Q: The target is large ribosomal subunit protein bL20 from Anaeromyxobacter dehalogenans.

Target sequence: MRVKKGFKARRRRNRVLKLAKGFRGRRKNCYRRANQAVERALNYSTRDRRLKRREFRALWIVRINAAARQNGTTYSKLVAALRKAGVEIDRKILADLALALPGDFAAIVKTAQA

Starting minibinder: GLREELEEAERKLLRAVAFIKILKRMRRKLKRMGRRENRETIRQLGRVIDGLFARAERLVERILRLDREVAEAEAQ

Predicted structure:
């Protein structure tokens, strides 16, 4: 059994090259999604705007922090790691996911810490 | 050096792909749980996933360029 310093780096490179060659097709999907997002942003919600956004943000942060601590990190560390990784996810969405899909939230935390 | 930059870009691409896989799985689960009641979250996850694909595309372009540069430097 050979274990060499560059063995894992070579495997990673091979995986990356395969992904890179396959990524061209997904470019069209990103364009379509961007168009859909623009369309949806133009559709105005009828929800009451009187909801106090500052108070809702604090609630979202509390939920995220509780879920992050259950997974061995903190709100601040998680948000910073996600930002560095380019995961631009709203606090509201992150809080909703922590509640609705705690297993997948844990996977997000693990991936952010990697 | 060039090789270090290539390896860092490769690690970043793999991490971006890992996030995309997780977020797509979450989005599918939310659709099954109720498209109407989860509509806004499903839509916003789509936007986050699209942003990560754009980042991945930039990383792919950088990796392919660095790969050529490393090959040229090592051929001399």
């Amino acid at each position: 059994m050979r274990v060499k310093k560059g063995f894992k780096a070579r495997r990673r490179r091979n995986r990356v090259l395969k992904l890179a060659k396959g990524f061209r097709g997904r470019r069209k999907n990103c364009y379509r999604r961007a168009n859909q997002a623009v369309e949806r942003a133009l559709n105005y919600s009828t929800r009451d705007r009187r909801l106090k956004r500052r108070e809702f943000r604090a609630l979202w942060i509390v939920r995220i922090n509780a879920a992050a601590r259950q997974n061995g990190t903190t709100y601040s560390k998680l948000v910073a790691a996600l930002r560095k990784a380019g995961v631009e996810i709203d606090r509201k969405i992150l809080a909703d996911l922590a509640l609705a899909l705690p297993g997948d939230f844990a996977a997000i935390v693990k991936t952010a810490q990697a | 050096g060039l090789r270090e930059e290539l390896e860092e870009a490769e690690r970043k691409l793999l991490r971006a792909v890992a996030f995309i896989k997780i977020l797509k799985r979450m989005r599918r689960k939310l659709k099954r749980m109720g498209r109407r009641e989860n509509r806004e979250t499903i839509r916003q996850l789509g936007r986050v996933i699209d942003g990560l694909f754009a980042r991945a595309e930039r990383l792919v372009e950088r990796i392919l360029r660095l790969d050529r540069e490393v090959a040229e430097a090592e051929a001399q």

A: All structures and binding outcomes here are computed predictions, not measurements.

Q: The starting design is the first reference. E7V replaces binder Glu7, which only grazes target Ala9. Does predicted binding go up, go down or stay flat?

A: It stays flat, so the reference stands. Val7 finds no lasting partner, which suggests this side chain contributes little.

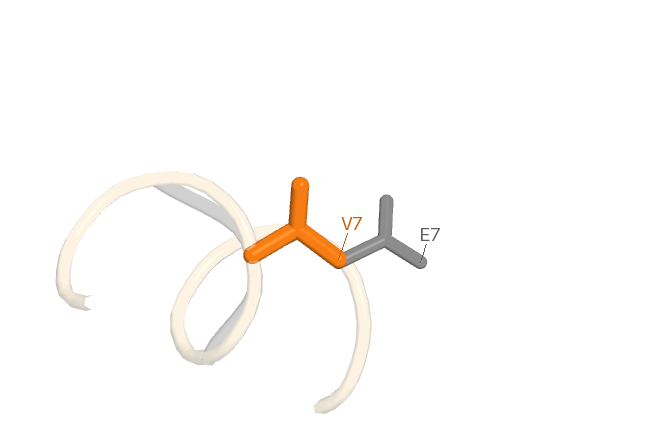
E7V, with the old binder overlaid on the new pose, the old side chain gray and the new one orange; target residues, blue in other close-ups, are too distant to appear. Here and below, any dashes link polar atoms that lie close in one sampled model; the text goes by what most predictions agree on, which may be fewer bonds.

Q: In the binder's second helix, Val48 rests against target Val87 and Ile89. Would V48L make the binder better?

A: Probably not; it looks worse, and Val48 stays. Leu48 reaches the same loop residues, but the binder shifts and loses contacts with target Ile93, Leu97 and Ile108. The longer side chain may push the neighboring surfaces apart.

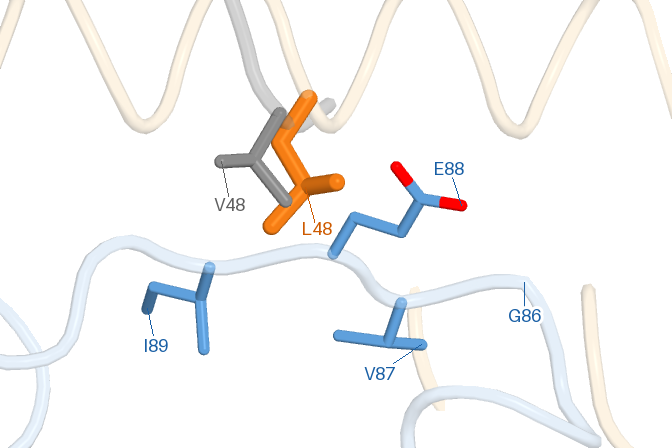
V48L beside target Gly86, Val87, Glu88 and Ile89.

Q: Binder Phe53 lies against target Phe23 and Arg26. Would the F53L design outcompete the reference?

A: Plausibly not; they are predicted to be evenly matched, and the reference is unchanged. Leu53 loses target Arg26 but keeps target Phe23, so a smaller hydrophobic group seems adequate.

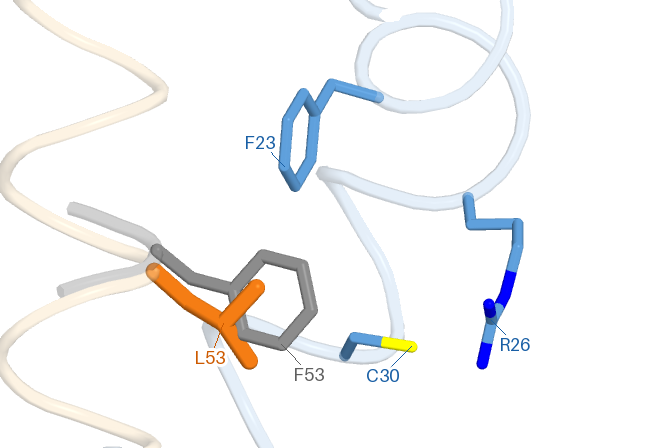
F53L with target Phe23, Arg26 and Cys30.

Q: Arg25, in the binder's first helix, forms a salt bridge with target Asp104. Is R25Y likely to strengthen binding?

A: No, it is predicted to weaken it greatly, so Arg25 stays. The model cannot place this design reliably, leaving its contacts unknown. Neutral tyrosine cannot replace the charge pairing, which may explain the drop.

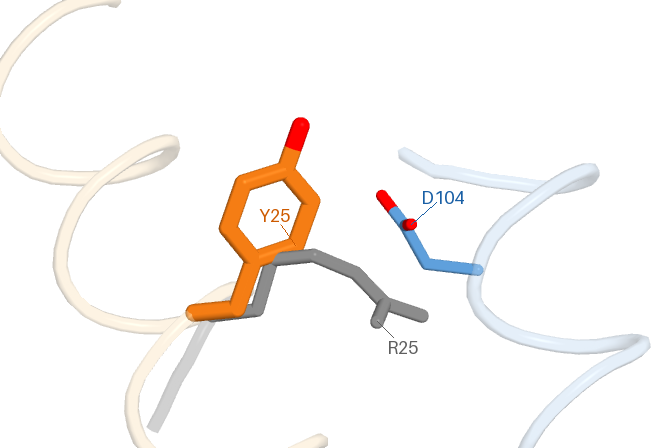
R25Y and target Asp104, with the old binder overlaid on the new pose.

Q: Binder Arg55 touches target Ala85 and hydrogen-bonds to the backbone there and at Lys84. Is the R55Y design expected to bind more or less avidly than the reference?

A: Less avidly, so it is set aside. Tyr55 merely brushes target Ala85, and the hydrogen bonds disappear. Flexible arginine probably reaches the backbone at this helix end in a way the rigid ring cannot.

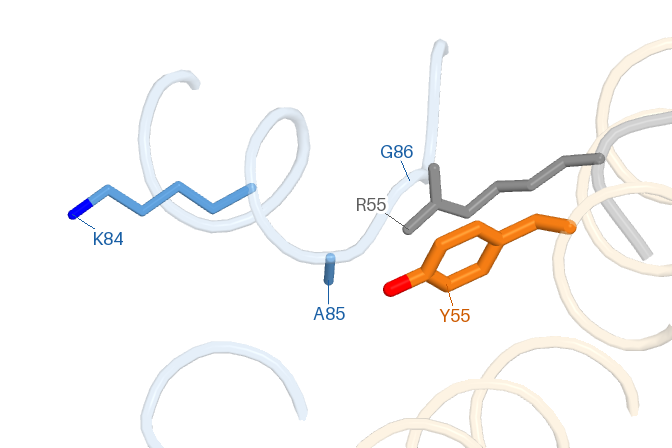
R55Y near target Lys84, Ala85 and Gly86.

Q: Leu23, in the binder's first helix, hardly reaches target Ile108. Does L23F hurt binding?

A: No, it is predicted to help, and this design becomes the reference. The binder's new Phe23 settles against target Val87 and Ile108. Its larger ring likely fills hydrophobic space that leucine leaves open.

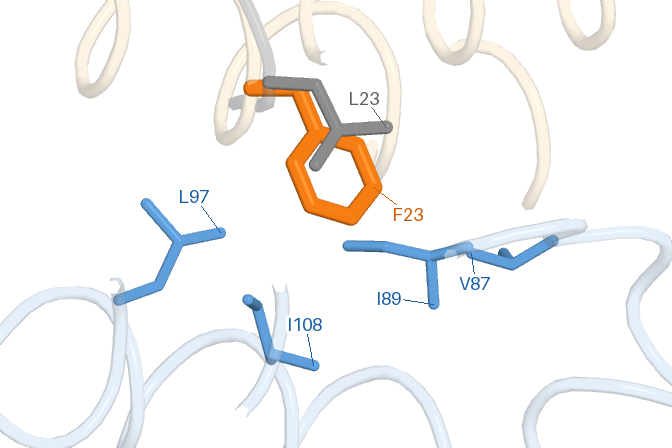
L23F with target Val87, Ile89, Leu97 and Ile108.

Q: Binder Lys24 sits near target Arg26, another positive charge. With K24W, is predicted binding up, down or flat?

A: Down, by a lot, so Lys24 stays. The binder changes position, with Trp24 against target Arg13. Removing a possible repulsion sounds attractive, but the bulky ring may not fit the original arrangement.

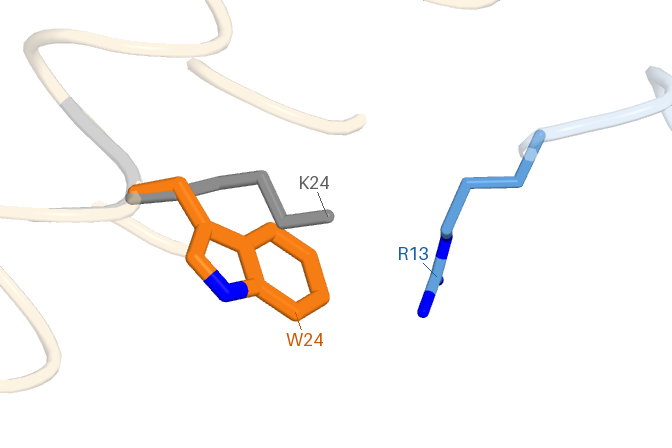
K24W and target Arg13, with the old binder overlaid on the new pose.

Q: Glu57, in the binder's second helix, makes a salt bridge with target Arg27. Would E57D improve the binder?

A: Probably not; predicted binding looks unchanged, and the reference holds. The shorter Asp57 has no stable contact, and the binder moves, picking up target Tyr31 and Asn29 through other residues. Those gains may offset the lost bridge.

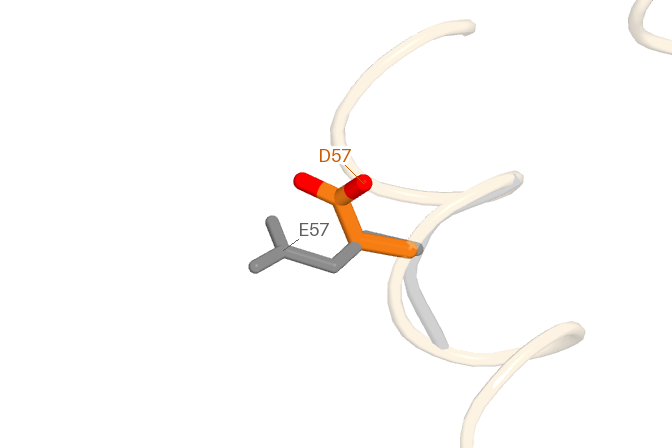
E57D, with the old binder overlaid on the new pose and no target residue near enough to draw.

Q: Binder Asp50 skims target Arg27, and binder Ala56 rests on target Phe23. Would a design with D50I and A56F outcompete the reference?

A: Plausibly not; they look level in the predictions, and neither mutation is kept. In a shifted pose, Ile50 meets target Arg32, while Phe56 has no consistent partner. The ring may be too large for alanine's spot, but the two effects cannot be separated.

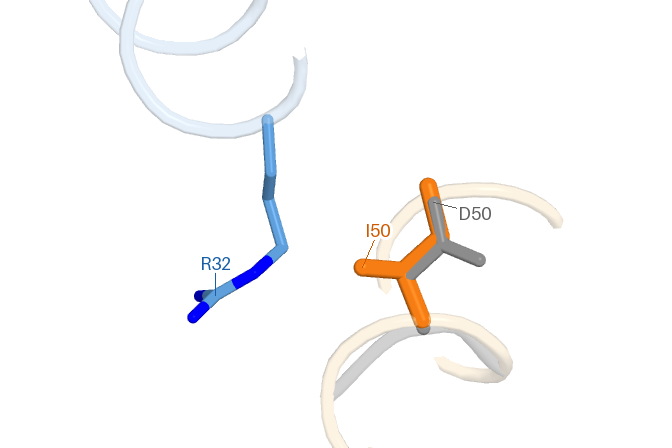
D50I and target Arg32, with the old binder overlaid on the new pose.

Q: Binder Arg15 hydrogen-bonds to the backbone of target Ala114, and binder Phe53 contacts target Phe23. Are R15K and F53Y together likely to strengthen binding?

A: Yes, that is the prediction, and both join L23F in the new reference. Lys15 preserves the backbone bond, while Tyr53 lies against target Phe23 and Arg26. Tyrosine's ring and hydroxyl may suit this partly aromatic, partly polar spot, though neither mutation can be credited alone.

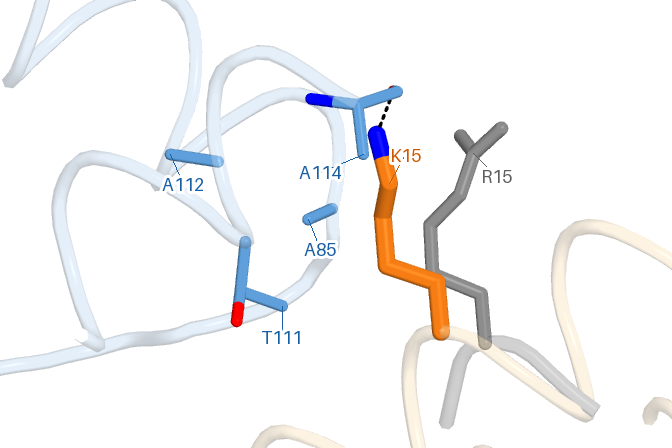
R15K with target Ala85, Thr111, Ala112 and Ala114.

Q: Binder Phe19 nestles among target Leu82, Ala85, Val87, Ile108, Thr111 and Ala112. Binder Glu57 now only grazes target Phe23 and Arg27. With F19T and E57D, is binding expected to be more or less avid?

A: Far less avid, so the reference stays. Thr19 scarcely reaches target Val87, Ile108 and Thr111, and Asp57 just brushes target Phe23. Since E57D alone looks neutral on the previous reference, the likelier cause is that small, polar threonine leaves the hydrophobic pocket underfilled.

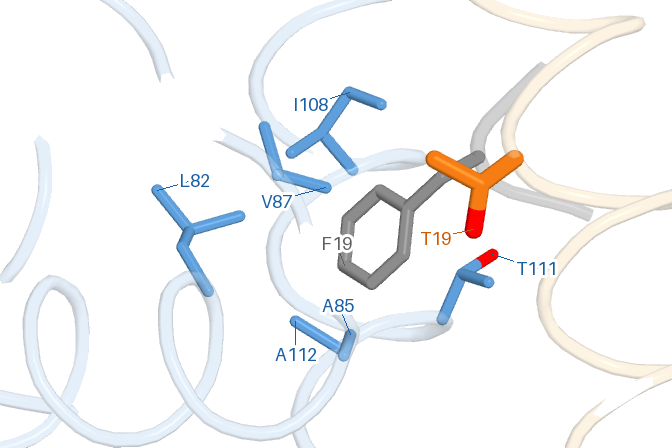
F19T among target Leu82, Ala85, Val87, Ile108, Thr111 and Ala112.

Q: F19V changes that same pocket residue, and K29V replaces binder Lys29, which touches target Leu101 and pairs with Asp104. Does this combination hurt binding?

A: Yes, predicted binding suffers badly, and neither is kept. The binder shifts, and Val19 retains only target Thr111. Val29 still meets target Leu101 but loses the salt bridge. An underfilled pocket would fit both substitutions at position 19, although the lost charge may also matter.

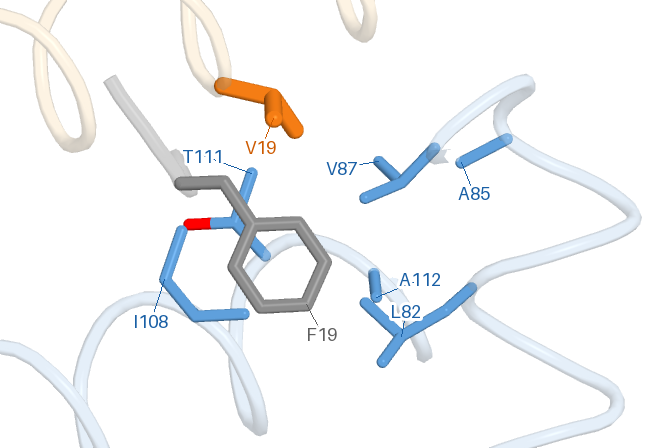
F19V among target Leu82, Ala85, Val87, Ile108, Thr111 and Ala112.

Q: Gln44, in the binder's second helix, leans on target Ile93. Does Q44G send predicted binding up or down, or leave it flat?

A: Up, making this design the reference. Gly44 has little contact with target Ile93, but binder Glu40 now meets target Lys92, and binder Thr41 hydrogen-bonds to target Asp96. Glycine usually destabilizes a helix, yet removing this side chain may let its neighbors approach the target.

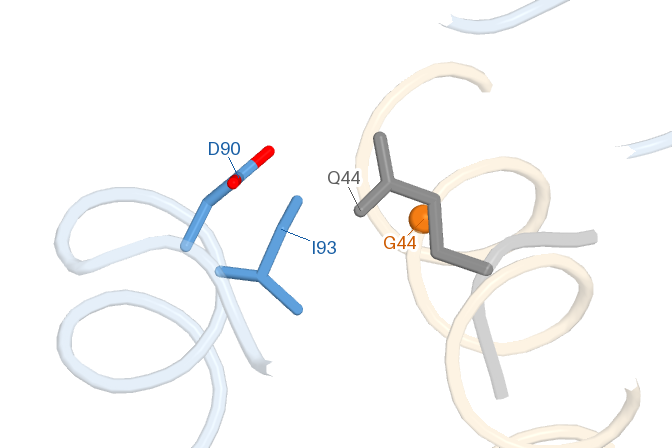
Q44G with target Asp90 and Ile93.

Q: Binder Lys15 touches target Ala85 and bonds to the backbone of Ala114, while binder Arg27 has no regular partner. Would K15L with R27Q make a better binder?

A: Probably not; predicted binding is about the same, and the reference remains. Leu15 gives up the hydrogen bond and rests on target Ala85 and Thr111, while Gln27 stays unengaged. Nonpolar contact may compensate for the missing bond.

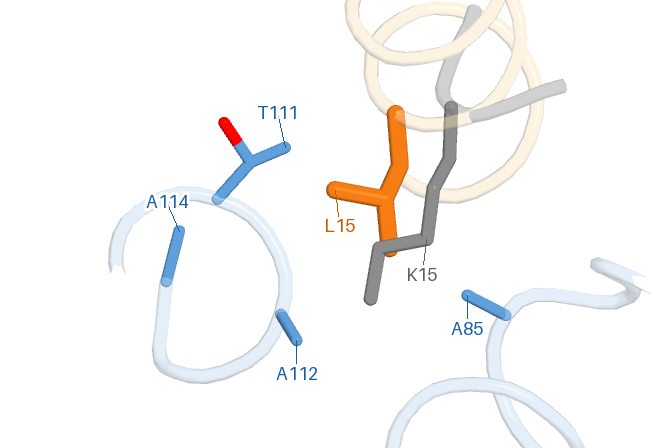
K15L with target Ala85, Thr111, Ala112 and Ala114.

Q: Which design is best overall?

A: The one carrying R15K, L23F, Q44G and F53Y. It is predicted to bind far better than the start, with a confidently modelled interface.

Its sequence: GLREELEEAERKLLKAVAFIKIFKRMRRKLKRMGRRENRETIRGLGRVIDGLYARAERLVERILRLDREVAEAEAQ

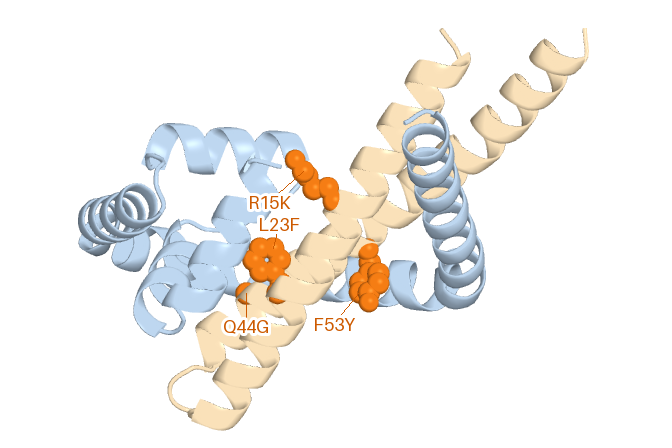
The final complex, with the target pale blue, the binder pale orange and the side chains that differ from the start as orange spheres.

Q: What does this target want from a binder?

A: The predictions favor large hydrophobic side chains on the binder's first helix, with Phe19 and Phe23 covering the patch around target Val87 and Ile108. Binder Met26 extends that surface, though no mutation tests it. Nearby, they favor positive charge facing target Asp104, supplied by Arg25 and, less certainly, Lys29.

On the second helix, they favor glycine at 44 beside target Ile93, valine over leucine at 48, and arginine at 55 to hydrogen-bond to the target's backbone. Binder position 53 appears to accept leucine, phenylalanine or tyrosine against target Phe23, and positions 7 and 15 also look tolerant.

They argue against shrinking binder Phe19 or putting bulky aromatics in place of binder Lys24, Arg25 or Arg55. Extra bulk seems to pay where there is hydrophobic space to fill.